The nanobody covers a patch where helices meet strands and loops on an FeS cluster biogenesis domain-containing protein from Bacillales. All structures here are modelled, and every statement about binding is a prediction from those models, not a measurement.

Target sequence: MNSETYIDFIFARKAADSGFSQEIDSLLAELFPSKRISWYLDEKVSEGADVVIAEIKGMSPFQNEDEAIEFIEQRAGDTFWEYLQGYKIFIYPNKRGCGSCGTH

Starting nanobody: QVQLVESGGGMVQPGGSLRLSCAASGFTLFLSAVSWVRRAPGKGPEWVSTIFGIIATISYAESVEGRFTISRDNAKNTLYLQMNSLKPEDTALYYCAKASFKFRRLIFLYWGQGTQVTVSS

Backbone model:
Amino acid sequence: MNSETYIDFIFARKAADSGFSQEIDSLLAELFPSKRISWYLDEKVSEGADVVIAEIKGMSPFQNEDEAIEFIEQRAGDTFWEYLQGYKIFIYPNKRGCGSCGTH
Amino acid sequence: QVQLVESGGGMVQPGGSLRLSCAASGFTLFLSAVSWVRRAPGKGPEWVSTIFGIIATISYAESVEGRFTISRDNAKNTLYLQMNSLKPEDTALYYCAKASFKFRRLIFLYWGQGTQVTVSS
Repeated sequence: MNSETYIDFIFARKAADSGFSQEIDSLLAELFPSKRISWYLDEKVSEGADVVIAEIKGMSPFQNEDEAIEFIEQRAGDTFWEYLQGYKIFIYPNKRGCGSCGTH
Repeated sequence: QVQLVESGGGMVQPGGSLRLSCAASGFTLFLSAVSWVRRAPGKGPEWVSTIFGIIATISYAESVEGRFTISRDNAKNTLYLQMNSLKPEDTALYYCAKASFKFRRLIFLYWGQGTQVTVSS
């Protein structure tokens, strides 16, 4: 059960001296302990806010967006939800029941 | 501490307009999900509209879309609801609420005292 998984998050907080990307990296490491999921973080400052865009990708057991949402809702703490500003989740499950198909 | 204070309610004839305001304190409004929720006599809470986060994602209940406009003034930390083409069924106590937006689900954490809107002939 391996699905190509793509998740984008936008996080923001009131601008502070340091460490927003490092804080987001720690939050994502707690949220996604699997070594098959990785992310790239892009930090910006905009209108008195620190902003981090997270591009998450890898392989997961999720069969659809709802399963990913349920997993994140069960694991994420209050700080994750305080920072979250937007998301996109794309789940491409592995092929099933196709005996003649190639691999993808 | 989080506080939300609504104002701008009143009595108006059908077809009229009102503008509600919500002064927020204790949190940064443009980084949060904030909503208008209404409660008509004898009914439970009904979600009206939400503006969410730094990118200002806006949504409306089907019953008010095209007639109501949510907006905010980030410098004043104030939320607004412009209500046009008012109908008797819009009669309700209108609340401003700070919400937690867990993907597809809103959880309303803090509420104001509400402001009364009465639409009648």

Each step makes substitutions in the reference, the best nanobody so far. Initially that is the starting design, which has no reliable placement on the target.

## Step 1: CDR2 and CDR3

I54N+S100T is predicted to weaken binding. CDR2 trades a hydrophobic side chain for an amide and CDR3 gains a methyl group, but neither design docks convincingly, so contacts cannot explain the result.

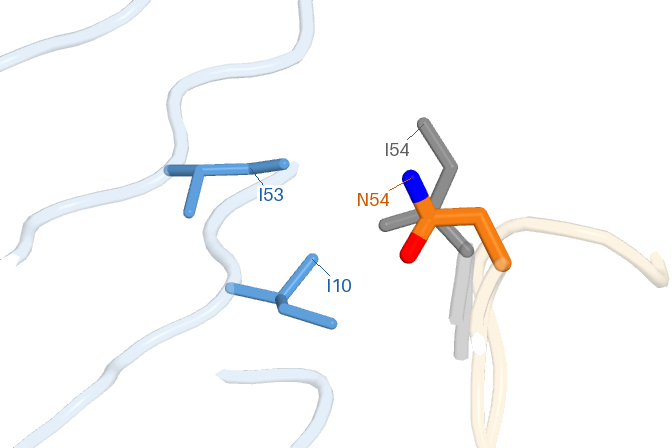
I54N near target Ile10 and Ile53, with the old binder overlaid on the new pose (old side chain gray, new orange, target residues blue). In every panel, a dashed line is a polar contact in that particular model; the text follows the consensus of the predictions, so the two can differ.

## Step 2: Two charge reversals

With K102D+R105E, predicted affinity falls. Two basic CDR3 residues become acidic, but the placement stays uncertain and neither can be tied to a target partner.

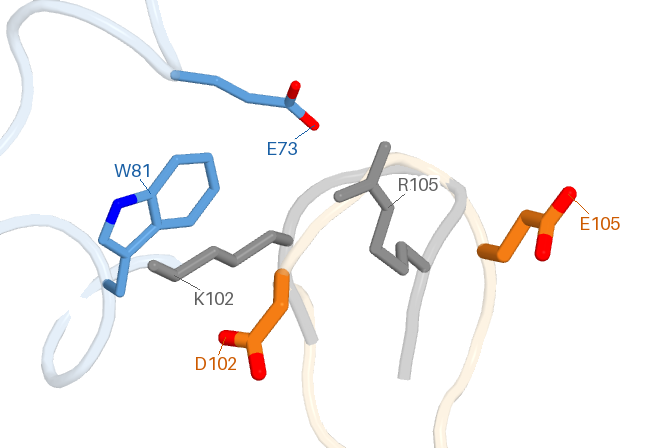
K102D+R105E beside target Glu73 and Trp81.

## Step 3: Arginine at 100

S100R is predicted to strengthen binding greatly and gives the new reference. The nanobody now has a defined pose, in which Arg100 forms a salt bridge with target Asp78 and lies against target Trp81. Arginine probably suits this spot because it offers both a positive charge for the carboxylate and a long side chain for the indole.

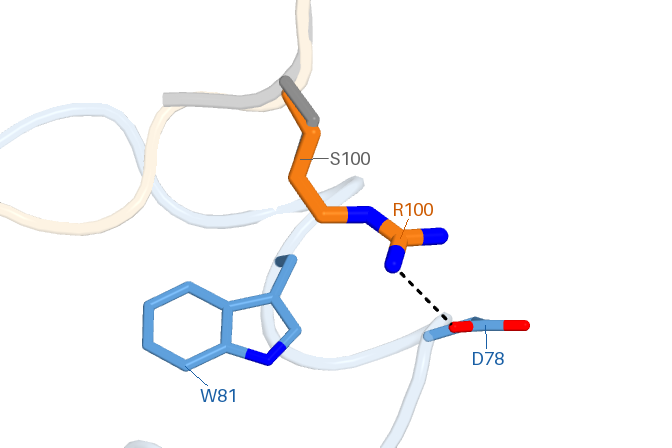
S100R with target Asp78 and Trp81.

## Step 4: Positions 28 and 101

T28E+F101K is predicted to be advantageous, and both substitutions are kept. In CDR1, Thr28 only grazes target Lys14, whereas Glu28 rests against it and forms a salt bridge. Lys101 gives up the packing of Phe101 against target Leu84 and Tyr87 and merely brushes Trp81. Binder Phe30 and Ile54 also gain contacts with target Ala49 and Gln85, respectively. The new charge pair may outweigh the lost packing, though neither substitution is tested alone.

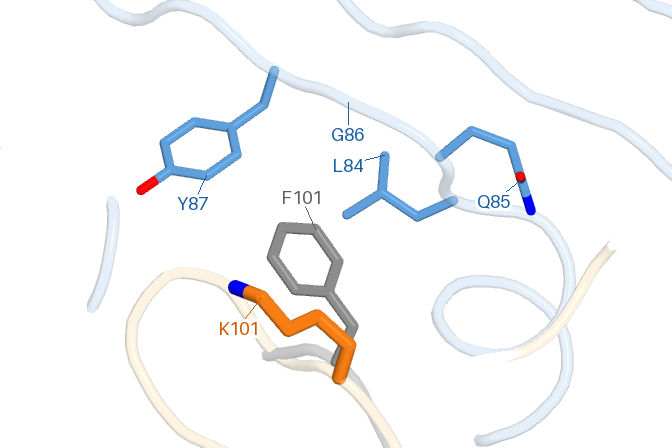
F101K beside target Leu84, Gln85, Gly86 and Tyr87.

## Step 5: Glutamate at 100

Predicted affinity falls with R100E. Glu100 still leans on target Trp81, but puts a negative charge beside target Asp78, where arginine makes a salt bridge. The bridge from binder Lys98 to target Glu82 also disappears. Packing alone seems insufficient here.

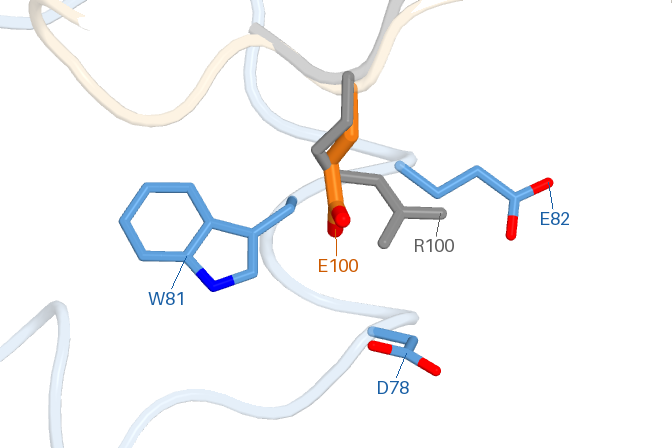
R100E among target Asp78, Trp81 and Glu82.

## Step 6: Positions 31, 102 and 103

Predicted affinity rises with L31V+K102E+F103M, which becomes the reference. Val31 keeps leucine's contact with target Arg13 and its backbone hydrogen bond to Gln85, but leaves Lys14. Like phenylalanine, Met103 sits among target Phe9, Ile69, Ile72, Trp81 and Tyr87. It exchanges packing against Glu73 and Leu84 for Ile89, and both it and binder Arg104 gain backbone hydrogen bonds to target Glu73.

Glu102 stays against target Trp81 but brings like charge near Glu73, so it may simply be carried by its companions. Elsewhere, binder Phe30 reaches target Gly48, binder Ile54 shifts its packing from Gln85 to Ala12, and binder Arg104 loses a salt bridge to target Glu65.

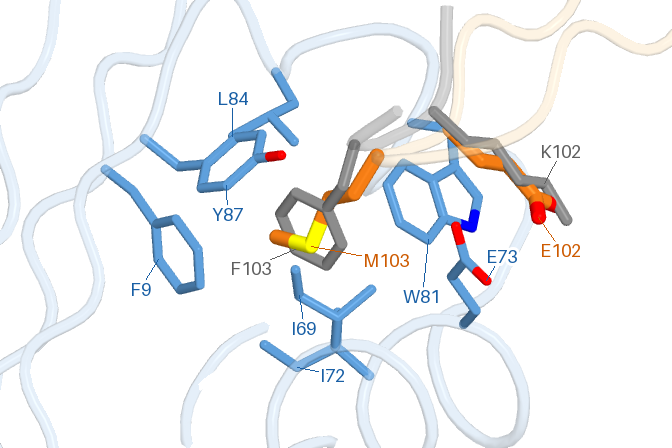
K102E+F103M with target Phe9, Ile69, Ile72, Glu73, Trp81 and Tyr87.

## Step 7: Tryptophan and valine

V31W+M103V is predicted to be severely damaging. No dependable pose remains. Tryptophan may be too bulky where Val31 meets target Arg13, and valine too short to fill methionine's hydrophobic pocket, but the effects cannot be separated.

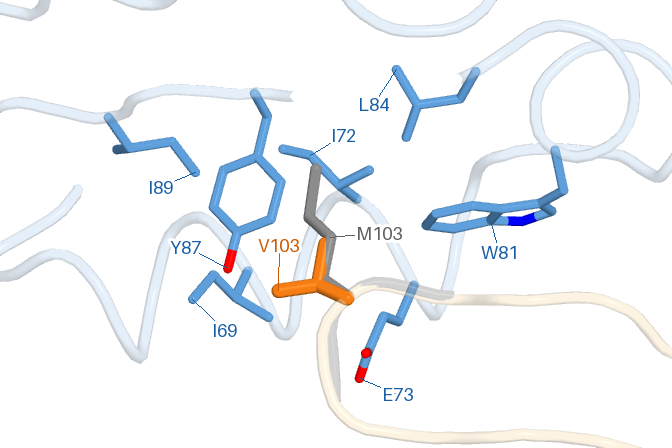
M103V amid target Ile69, Ile72, Trp81, Tyr87 and Ile89.

## Step 8: Tyrosine and lysine

V31Y+E102K is predicted to weaken binding sharply. Tyr31 lies against target Lys14, losing valine's Arg13 contact and backbone bond to Gln85, while binder Phe30 leaves target Gly48 and Ala49. Lys102 removes the like-charge pairing with target Glu73 and retains the Trp81 contact, so a disturbed CDR1 is the likelier cause.

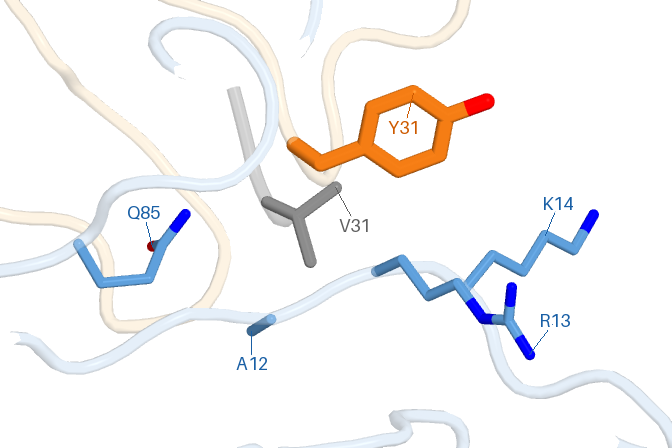
V31Y near target Ala12, Arg13, Lys14 and Gln85.

## Step 9: Positions 102 and 103

With E102K+M103F, predicted affinity falls. Both restored residues pack against target Glu73, and Phe103 touches target Leu84 instead of Ile89. Binder Arg104 loses its backbone bond to Glu73. Lysine looks the better charge match, which suggests that flexible methionine fits the pocket better than the rigid ring, although only the pair is tested.

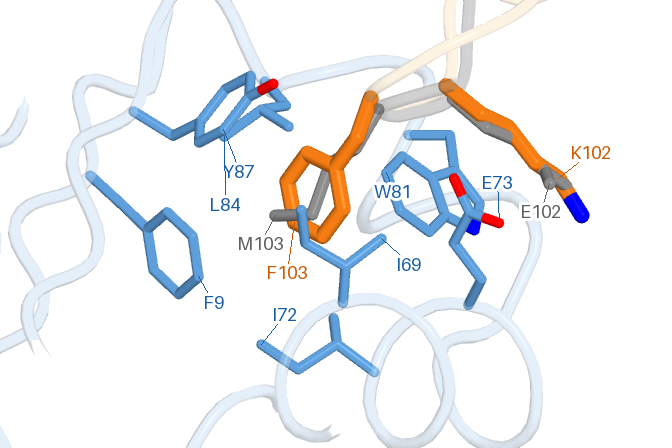
E102K+M103F with target Phe9, Glu73, Trp81, Leu84 and Tyr87.

## Step 10: Positions 31, 98 and 104

V31Q+K98R+R104H is predicted to be highly damaging. The variant cannot be placed with confidence. In the reference, Val31 touches target Arg13, while Lys98 and Arg104 form salt bridges with target Glu82 and Asp66, respectively. Shorter, mostly neutral histidine would struggle to keep the latter bridge, but any of the three substitutions could contribute.

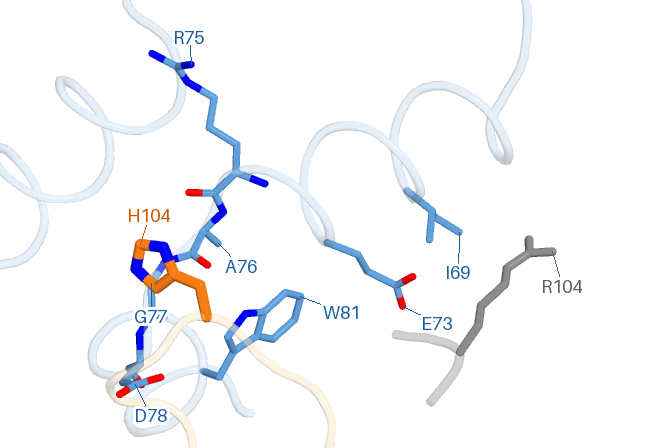
R104H overlaid on the earlier pose, near target Ile69, Glu73, Asp78 and Trp81.

## Step 11: Two aspartates in CDR1

E28D+F30D is predicted to weaken binding. Both aspartates form salt bridges with target Lys14, but position 28 no longer packs against it and position 30 loses the target's Gly48 and Ala49. Binder Val31 and Ile54 shift toward Lys14 and lose their backbone bonds to target Gln85. An extra charge pair apparently cannot repay these losses.

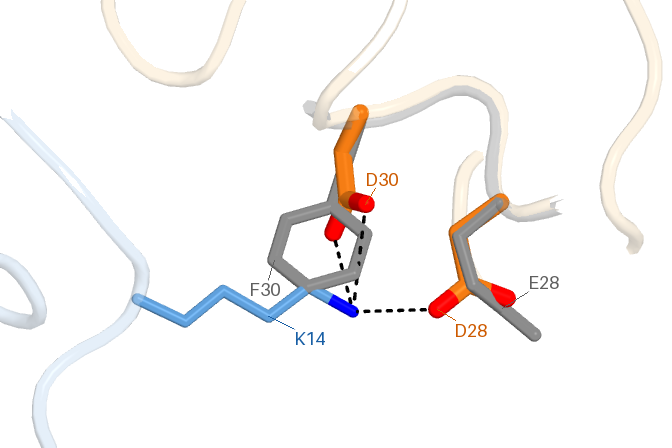
E28D+F30D around target Lys14, with the old binder overlaid on the new pose.

## Step 12: Leucine at 104

Predicted affinity falls steeply with R104L. Arg104 pairs with target Asp66, lies along Ile69 and makes a backbone bond to Glu73, whereas the leucine variant has no settled pose. Leucine probably lacks the reach and polar tip needed to engage Asp66.

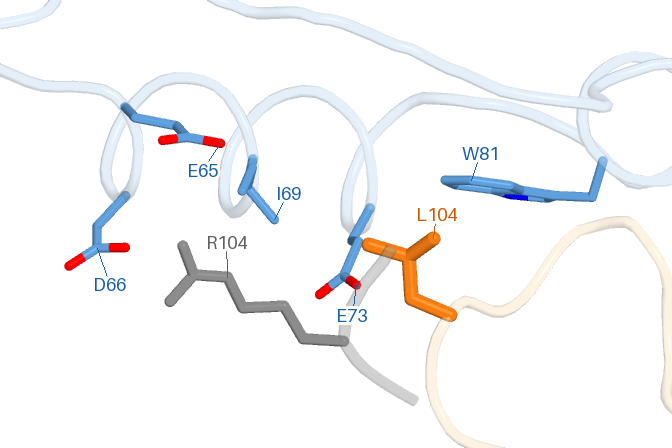
R104L overlaid on the earlier pose, near target Glu65, Asp66, Ile69 and Glu73.

## Step 13: Positions 30 and 54

F30Y+I54E is predicted to weaken binding greatly, and the placement becomes unreliable. The added hydroxyl may fit poorly where Phe30 meets target Lys14, Gly48 and Ala49. Equally, a carboxylate may be costly where Ile54 covers target Ala12.

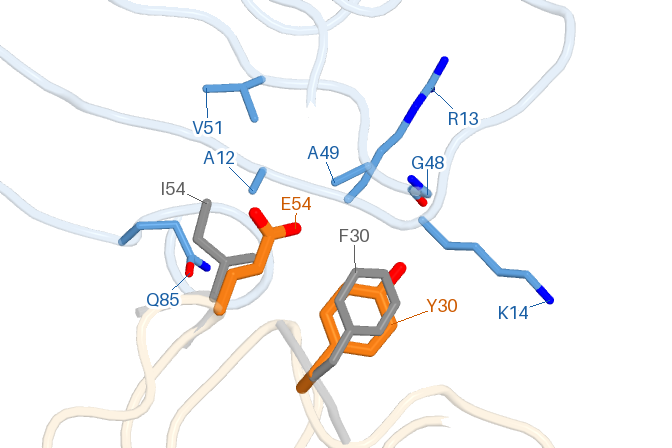
F30Y+I54E overlaid on the earlier pose, with target Ala12, Lys14, Gly48, Ala49 and Gln85.

## Step 14: Tyrosine at 104

R104Y is predicted to be tolerated, with essentially no change, so the reference keeps arginine. Tyr104 replaces the salt bridge to target Asp66 with a hydrogen bond and preserves the Ile69 packing and the backbone bond to Glu73. Set beside leucine, this suggests that a long hydrogen-bond donor suffices even without a charge.

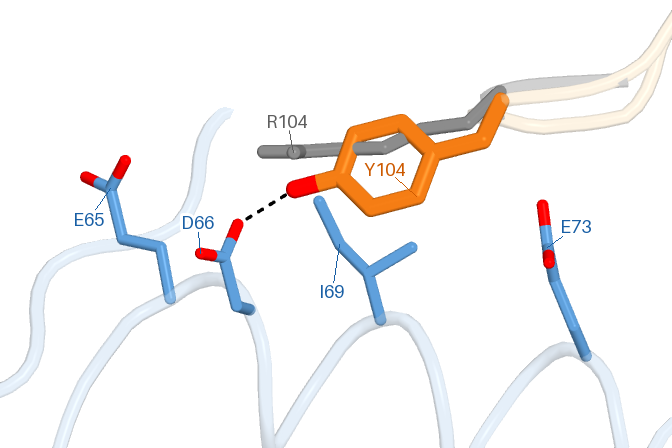
R104Y beside target Glu65, Asp66, Ile69 and Glu73.

## Step 15: Positions 28, 100 and 104

With E28F+R100N+R104F, predicted affinity falls a long way and no trustworthy pose emerges. The substitutions remove the charged partners of target Lys14, Asp78 and Asp66 together, a plausible cause. Phe104 also lacks the hydroxyl that tyrosine offers Asp66.

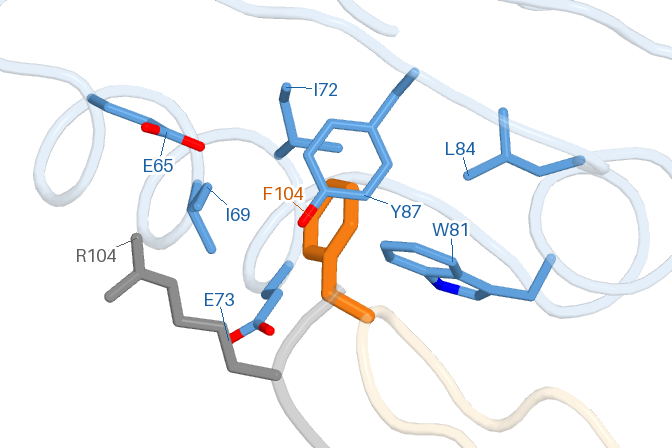
R104F near target Glu65, Ile69, Ile72 and Glu73.

## Step 16: Positions 56, 102 and 103

A56G+E102K+M103F is predicted to be damaging. Neither alanine nor glycine at binder position 56 makes a lasting contact. Lys102 stays on target Trp81, Phe103 lacks methionine's contact with target Ile89, and both Phe103 and Arg104 lose backbone bonds to target Glu73. Arg104 regains its bridge to target Glu65, apparently too little compensation. The resemblance to step 9 points to the CDR3 pair.

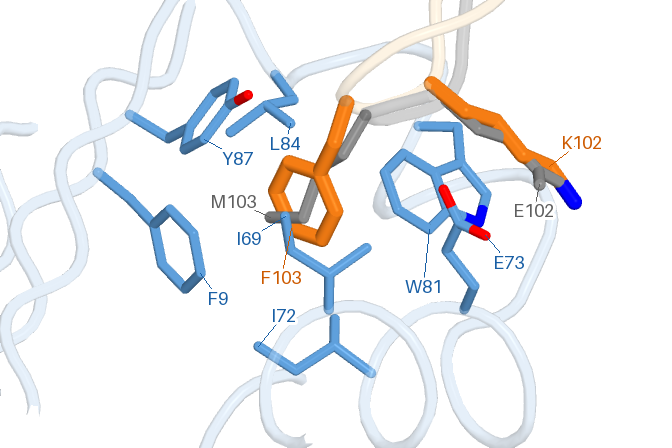
E102K+M103F among target Phe9, Ile69, Glu73, Trp81 and Tyr87.

## Step 17: All three CDRs

F30M+G53K+R100G is predicted to weaken binding severely, leaving the pose undefined. Glycine removes the arginine side chain that engages target Asp78 and Trp81, a likely cost given steps 3 and 5. Met30 may also cover the target loop less well than phenylalanine, and Lys53 adds bulk where glycine just skims target Gln85.

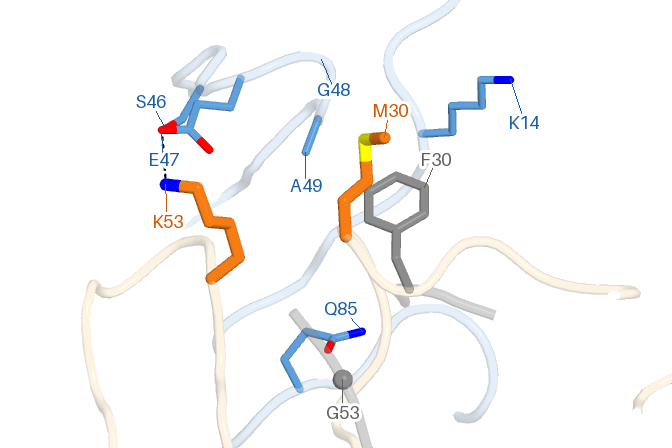
F30M+G53K near target Lys14, Glu47, Gly48, Ala49 and Gln85.

## What the target asks of a binder

The design from step 6 ranks highest, with predicted binding far stronger than that of the start. It carries T28E+L31V+S100R+F101K+K102E+F103M.

Its sequence: QVQLVESGGGMVQPGGSLRLSCAASGFELFVSAVSWVRRAPGKGPEWVSTIFGIIATISYAESVEGRFTISRDNAKNTLYLQMNSLKPEDTALYYCAKARKEMRRLIFLYWGQGTQVTVSS

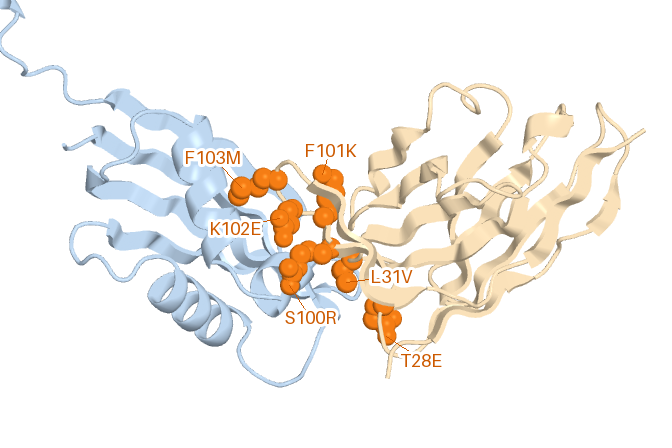
The whole final complex, with the target pale blue, the binder pale orange and side chains that differ from the start as orange spheres.

The predictions favor a CDR3 that fills the target's hydrophobic pocket and pairs with the acids around it. The clearest preferences are arginine at binder position 100, against target Asp78 and Trp81, and a long donor at 104, arginine or tyrosine, reaching target Asp66. Binder Met103 occupies the pocket and is favored together with Glu102, though their separate contributions are unresolved. Binder Lys98 adds a bridge to target Glu82.

On the target's strands and the adjoining loop, the evidence comes from combined substitutions. It favors a binder with Glu28 facing target Lys14, Phe30 over target Gly48 and Ala49, and aliphatic Val31 and Ile54 holding backbone bonds to target Gln85. The models argue against an acid at 100 or leucine at 104 and, less directly, against large aromatics at 31, a short side chain at 103, or trading packing for charge at 30 and 54.